# Fitting an antibody to a heavy-metal-associated domain

The target is a heavy-metal-associated domain-containing protein from Arenibacter, possibly just one domain of it: MWAVAKIQHLKTDADRLKIIRNLNRILDIRVVDVDVLEGKLFFRYKNSFAFEQAKRELYRIGYPMITYTRSGEPNESTDQSYWT

The starting binder is an antibody Fv: VH: EVQLQQPGPVLVKPGPSVKISCKASGFTFTYYAIHWVKQSHGKSLEWIGLVYPGSGSTYYNQQFKGKATLTVDTSSSTAYMDLNSLTSEDSAVYYCTRNILANPDKYVWGTGTTVTVSS VL: QIVLTQSPALMAASPGEKVTITCSVSSSDDLPIIHWYQQKSETSPKPWIYGDDILASGVPVRFSGSGSGTSYSLTISSMEAEDAATYYCQQADIYSNTFGGGTKLEIK

Modelled complex:
């Protein structure tokens, strides 16, 4: 399974390296690409639990996922998990 | 317009080295990895390695460690590949590419450089 | 390191025929994602299919990609003369890149 996500605050090479470093610690996640210019993250995940781990880690390190598109889901989704 | 400009054909002798340039234009050079790819005689593509121009970090195909050295000059937006100890097996077309898997319409292949190593 | 094995290495198809090209991946534990390129003689490879099944801009809808685990394919629903080319599968991530050996597809 794969996802492409728009990431808030992803704007520089330093942001890209921080995201890669932290997501590589997640067993069932593989970062495929980071498009700094468009602020997009492309990654594969084994299951829905791994997807949620990636979302939580991105939030914790200051790069929250705004929107995403996943394989098998035709519509873009907005992440509202951390709105209060 | 996004471009990766490479030199034209190069004829070299076995033994010395050759350095191939890849000049980027139309995008921010430090934002994207530059990959290098070998294609022998219109055959399969072989990945040589990549460089991240922002950090200077490099990653190589094991088969090309010791054969190829990847560098960048960020002031000129140019990536370089140095091939050493040339043999006839190094004769190929060499491409640099900007791979953006998150947006396939932004893939860019360099113009290609044909290296011919002849005795 | 992931190895990609394409089959067949060479095939021919008549106009209108369905074509299937396969790409086998040495391990699914690395969560592979397969991209496809089309290359015609004297040109650089063109992006064709991404993320296993997303058509690149301008690619005819008769092309499709599919697969999971260790088995991936590119399918042409109805062969046309312009589809004669060499097709490469690719797996890549932020640290590595690997190409298949290619499949040369000829028009009959």
């Amino acid at each position: 399974m794969w996802a492409v996500a728009k990431i808030q605050h992803l704007k520089t090479d330093a942001d890209r390296l921080k995201i890669i470093r932290n997501l590589n610690r997640i067993l069932d996640i593989r970062v495929v690409d980071v498009d700094v210019l468009e602020g997009k993250l492309f990654f594969r995940y084994k299951n829905s639990f791994a997807f949620e781990q990636a979302k939580r880690e991105l939030y914790r390190i200051g790069y929250p996922m705004i929107t995403y598109t996943r394989s098998g889901e035709p519509n873009e989704s907005t992440d509202q998990s951390y709105w209060t | 317009e996004v471009q990766l400009q490479q030199p034209g054909p190069v004829l070299v002798k076995p033994g010395p080295s050759v350095k191939i340039s890849c000049k980027a234009s139309g995008f921010t050079f430090t934002y994207y990895a530059i990959h290098w790819v070998k294609q022998s005689h219109g055959k399969s593509l072989e990945w040589i390695g990549l460089v991240y121009p922002g950090s200077g970090s490099t990653y190589y195909n094991q088969q090309f460690k010791g054969k190829a050295t990847l560098t960048v000059d960020t002031s000129s937006s140019t990536a370089y590949m140095d091939l050493n100890s040339l043999t006839s097996e190094d004769s190929a077309v060499y491409y640099c590419t900007r791979n953006i898997l998150a947006n396939p319409d932004k893939y860019v292949w360099g113009t290609g450089t044909t290296v011919t190593v002849s005795s | 390191q992931i190895v990609l094995t394409q089959s067949p290495a060479l095939m021919a198809a008549s106009p209108g025929e369905k074509v299937t090209i396969t790409c086998s991946v040495s391990s699914s534990d690395d969560l592979p994602i397969i991209h496809w390129y089309q290359q015609k003689s004297e040109t650089s490879p063109k992006p064709w299919i991404y993320g296993d099944d997303i058509l690149a801009s301008g690619v005819p809808v008769r092309f499709s990609g599919s697969g999971s685990g260790t088995s991936y394919s590119l399918t042409i629903s109805s062969m046309e003369a312009e589809d004669a080319a060499t097709y490469y599968c690719q797996q890549a991530d932020i640290y590595s890149n690997t190409f298949g050996g290619g499949t040369k597809l000829e028009i009959k």

The site spans a helix carrying Arg16 and Ile20, a strand running through Arg30, Val32 and Asp33, and a neighbouring strand with Phe42 and Arg44. Binder residues are labelled heavy or light and numbered sequentially along each chain; unlabelled residues are the target's.

Nothing here is measured in a lab: all structures and outcomes are computed. Each mutant is compared with the parent, the best design so far.

## Heavy-chain loops and light CDR-L1

Q: Heavy Tyr31 rests against Val36. What does heavy Y31L do?

A: The mutant ranks about level, so the parent stays. Heavy Leu31 keeps Val36 and also reaches Thr12, suggesting that this contact needs no aromatic ring.

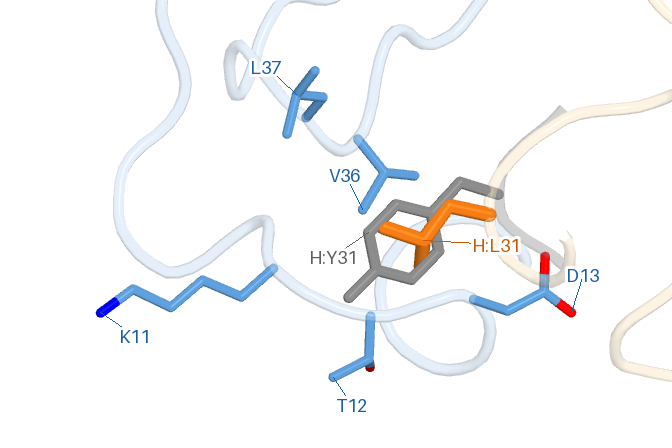
Heavy Y31L near Thr12 and Val36, with the old side chain gray, the new one orange and target residues blue. In every panel, a dashed line is a polar contact in that particular model; only those that persist from model to model count as bonds in the text.

Q: Heavy Ile100 packs against Asp35, light Asp30 makes a salt bridge and backbone hydrogen bond with Arg30, and light Ala92 grazes Val32. What about heavy I100H with light D30W and A92E?

A: The trio is expected to hurt and is dropped. No reliable pose emerges. Losing the acid beside Arg30 could matter, but no swap can be singled out.

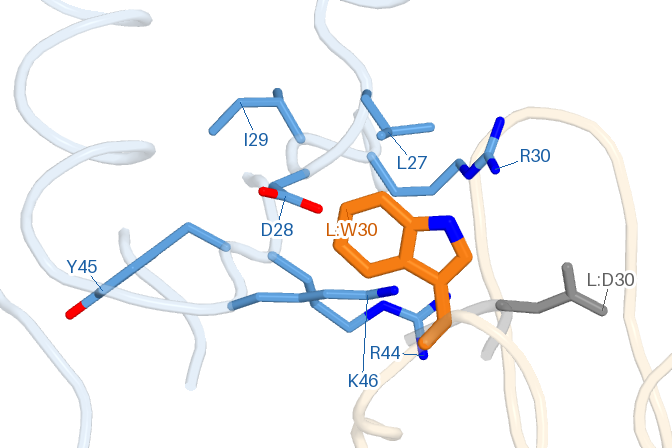
Light D30W near Arg30, Arg44 and Lys46.

Q: Heavy Tyr52 lies against Arg16, and light Asp30 pairs with Arg30. How do heavy Y52T and light D30P fare?

A: This mutant ranks lower, and its placement is uncertain. Threonine offers arginine less surface than a ring does, while proline removes a charge and constrains the backbone. Either might be responsible.

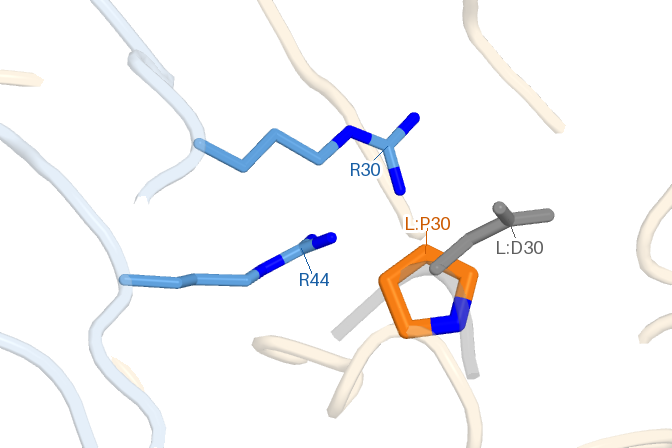
Light D30P beside Arg30 and Arg44.

Q: Heavy Tyr31 touches Val36. Heavy Leu101 packs against Val32, Asp33 and Phe42, with a backbone hydrogen bond to Asp33. What follows from heavy Y31F and L101W?

A: Predicted binding hardly moves, and neither is kept. Both rings preserve the old contacts, and light Tyr50 now meets Phe42. There seems to be room for bulk at heavy 101.

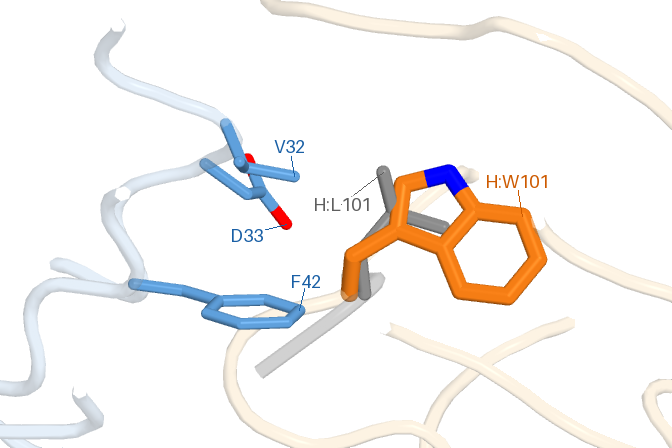
Heavy L101W with Val32, Asp33 and Phe42.

Q: Heavy Asn103 brushes Asp35 and Glu38, while light Asp30 binds Arg30. What happens with heavy N103D and light D30E?

A: The ranking is much the same, and the parent stands. Heavy Asp103 finds no stable partner. Light Glu30 keeps both links to Arg30, so either acid appears to serve.

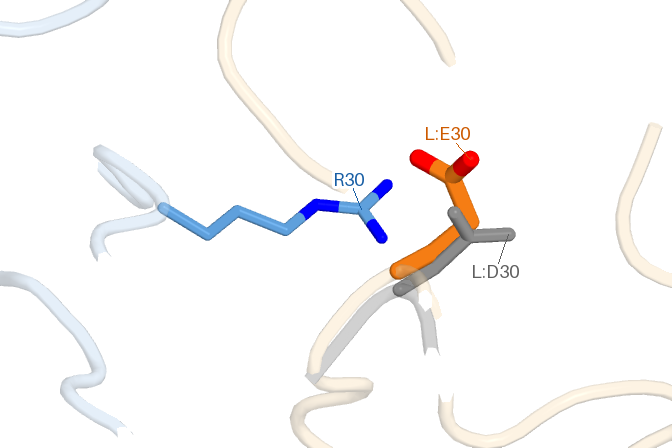
Light D30E beside Arg30.

Q: Heavy Tyr52 covers Arg16, and heavy Asn103 skims Asp35 and Glu38. What of heavy Y52N with N103K?

A: The pair is predicted to weaken binding and is discarded. There is no trustworthy pose to inspect. Both mutants lacking the heavy Tyr52 ring rank lower, hinting that it matters, though each carries another swap.

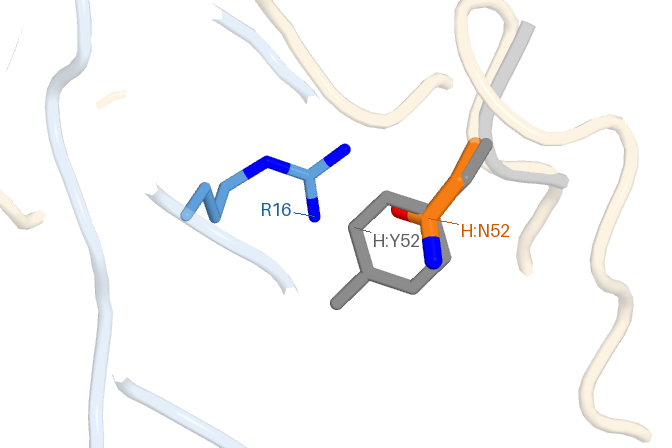
Heavy Y52N near Arg16, with the mutant overlaid on the parent's pose.

## CDR-H3, CDR-L3 and their neighbours

Q: Heavy Leu101 sits on Val32, Asp33 and Phe42, and light Ile94 on Ile20 and Val31. What do heavy L101F and light I94V do?

A: The modelled interaction gets stronger, making this the new parent. Heavy Phe101 retains the leucine's contacts. Light Val94 keeps its packing, adds Asp33, and forms backbone-to-backbone hydrogen bonds with Val31 and Val32. Heavy Tyr31 also gains a backbone hydrogen bond with Arg16. The shorter valine may let its loop settle against the strand, though the two swaps are not tested separately.

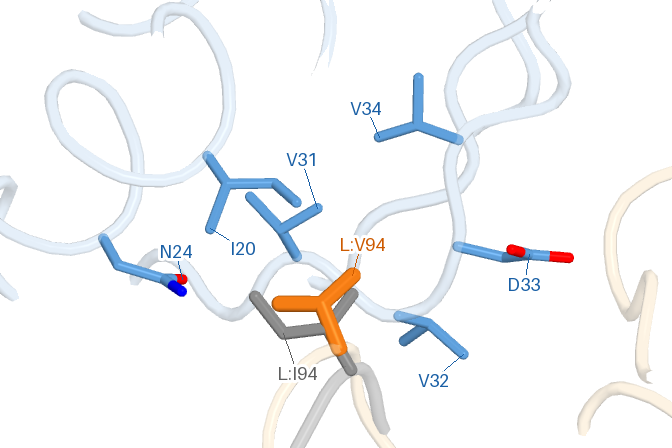
Light I94V among Ile20, Val31, Val32 and Asp33.

Q: Heavy Phe101 packs on the strands, light Leu31 against Asp28, Ile29, Arg30 and Lys46, and light Asp93 forms a salt bridge with Arg30. How about heavy F101T with light L31T and D93S?

A: It ranks lower and is set aside. The pose is too uncertain to read, but giving up two hydrophobic side chains and a charge pair is plausibly costly.

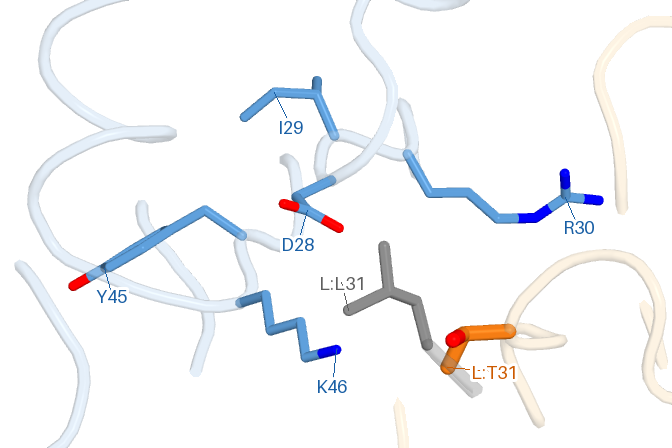
Light L31T near Asp28, Ile29, Arg30 and Lys46.

Q: Heavy Tyr31 contacts Arg16, Val36 and Leu37, light Ala92 grazes Val32, and light Tyr95 leans on Ile20. What comes of heavy Y31N with light A92G and Y95I?

A: The mutant ranks far higher, and all three are carried forward. Heavy Asn31 keeps Arg16 and Val36, while light Gly92 and Ile95 make only faint contact.

Elsewhere, heavy Tyr52 gains Leu17, light Asp29 forms a salt bridge with Lys46, and light Gln91 hydrogen-bonds to Arg30. Heavy Phe101 loses Phe42, heavy Lys106 loses Glu38, and light Ile54 loses Trp2. Smaller side chains may let the antibody reseat itself, but no single swap can take the credit.

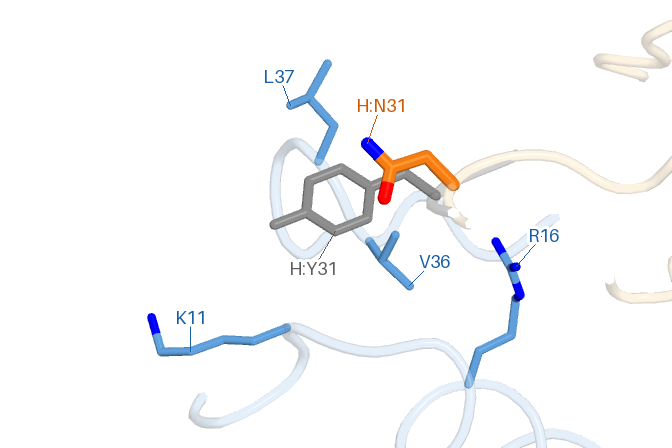
Heavy Y31N near Arg16, Val36 and Leu37.

Q: Heavy Phe101 and light Asp30 now make backbone hydrogen bonds with Asp33 and Arg30, respectively. What do heavy F101W and light D30N bring?

A: Predicted binding weakens sharply, so the parent remains. Both hydrogen bonds survive and heavy Trp101 packs against Val32, Asp33 and Phe42, but light Asp29 loses Lys46. Since tryptophan was tolerated earlier, suspicion falls on the lost charge, although that was a different parent.

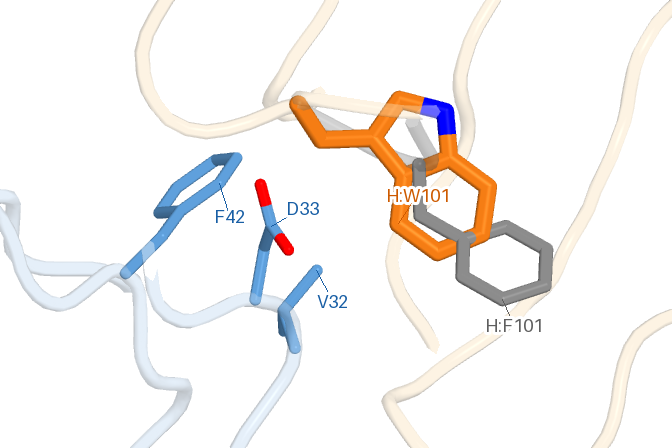
Heavy F101W against Val32, Asp33 and Phe42.

## The light-chain loops

Q: Light Gly92 only skims Arg30 and Val32. What does light G92N do?

A: It is expected to hurt badly and is not kept. Light Asn92 hydrogen-bonds to the Val32 backbone, and a few contacts appear elsewhere, but heavy Tyr52 loses Leu17 and heavy Ser55 loses its hydrogen bonds to Asp13. The added bulk probably shifts the antibody away from the helix.

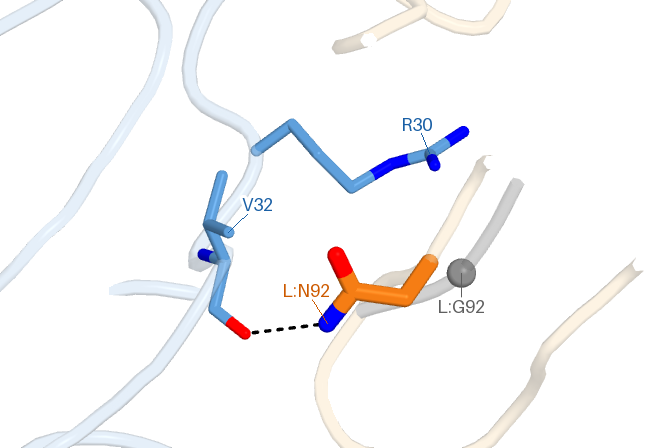
Light G92N beside Arg30 and Val32.

Q: Light Leu31 nestles against Arg44, Tyr45 and Lys46, and light Ser96 barely reaches Arg30. How do light L31Y and S96W fare?

A: The modelled interaction gets much weaker, and both are dropped. Light Tyr31 trades the packing for a backbone hydrogen bond with Arg44, while light Trp96 has no lasting contact. Light Asp29 loses Lys46, and light Gln91 and Asp93 lose contacts with Arg30. Either ring could be disturbing this polar network.

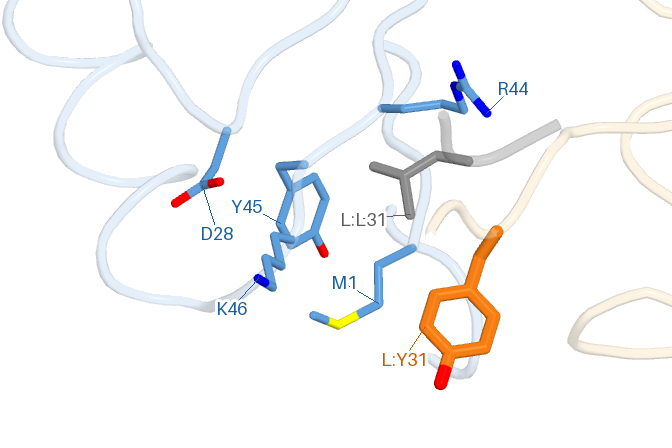
Light L31Y near Arg44, Tyr45 and Lys46.

Q: Light Asp53 has no steady contact with the target. What about light D53S?

A: It is predicted to strengthen binding and joins the parent. Light Ser53 has no steady partner either, so the contacts leave this gain unexplained.

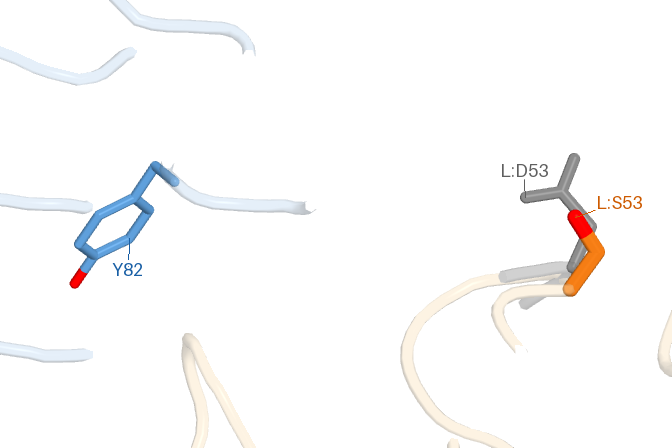
Light D53S near Tyr82.

Q: Light Asp93 packs against Arg30 and forms a salt bridge with it. What happens with light D93Y?

A: This mutant ranks far lower, leaving the parent in place. Light Tyr93 packs against Arg30 and Val32, and other packing increases, but the salt bridge and the light Gln91 hydrogen bond are gone. Extra surface apparently cannot replace the charge pair.

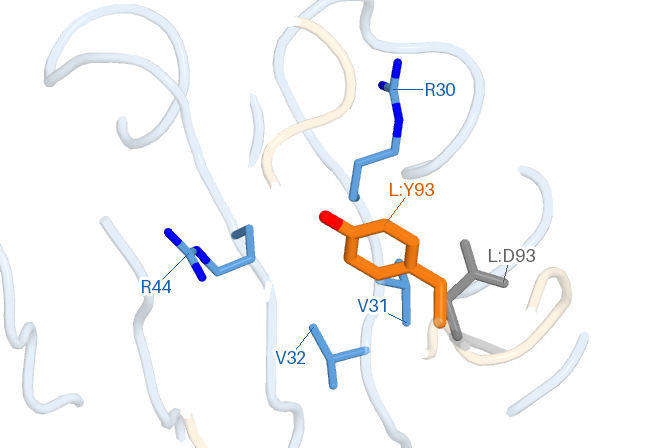
Light D93Y with Arg30 and Val32.

Q: Light Ile33 touches Val32, Phe42, Arg44 and Trp83. What does light I33V change?

A: The ranking holds roughly steady, and the swap is not adopted. Light Val33 keeps Arg44 and Trp83 and exchanges the other two for Trp2, suggesting some latitude in this patch.

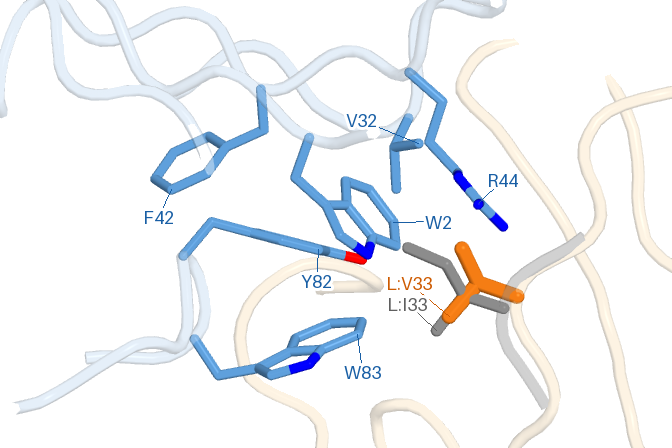
Light I33V among Trp2, Val32, Phe42, Arg44 and Trp83.

## The whole interface

The best design carries heavy Y31N and L101F with light D53S, A92G, I94V and Y95I: VH: EVQLQQPGPVLVKPGPSVKISCKASGFTFTNYAIHWVKQSHGKSLEWIGLVYPGSGSTYYNQQFKGKATLTVDTSSSTAYMDLNSLTSEDSAVYYCTRNIFANPDKYVWGTGTTVTVSS VL: QIVLTQSPALMAASPGEKVTITCSVSSSDDLPIIHWYQQKSETSPKPWIYGDSILASGVPVRFSGSGSGTSYSLTISSMEAEDAATYYCQQGDVISNTFGGGTKLEIK

It ranks far above the start, though its predicted interface is only moderately confident.

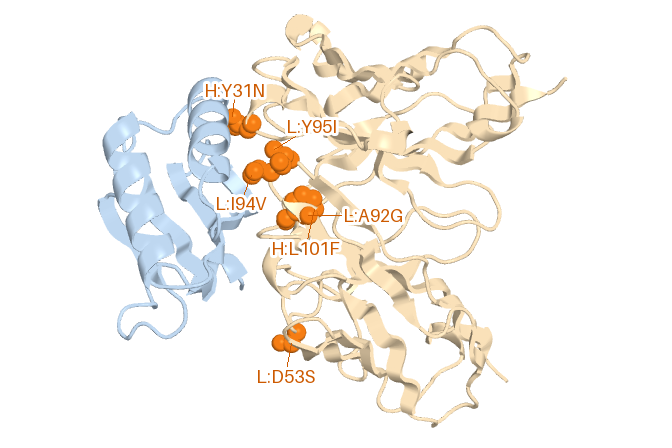
The final complex, target pale blue and binder pale orange, with side chains that differ from the start as orange spheres.

The predictions favor acids facing the target's basic residues: light Asp93 at Arg30, supported by light Gln91, and light Asp29 at Lys46. An acid at light 30 also looks prudent.

Along the strands, they favor compact residues: glycine at light 92, light Val94 pairing its backbone with Val31, and aliphatic side chains at light 31 and 33. On the helix, heavy Tyr52 spreads its ring over Arg16, Leu17 and Ile20, while heavy Ser55 hydrogen-bonds to Asp13. Heavy 31 seems permissive, and heavy 101 accommodates phenylalanine.

The predictions argue against enlarging light 92 or removing the charge at light 93 and, less directly, against shrinking heavy 52 or putting rings at light 31 and 96. Added contacts are not expected to help when they displace the salt bridges or the hold on the helix.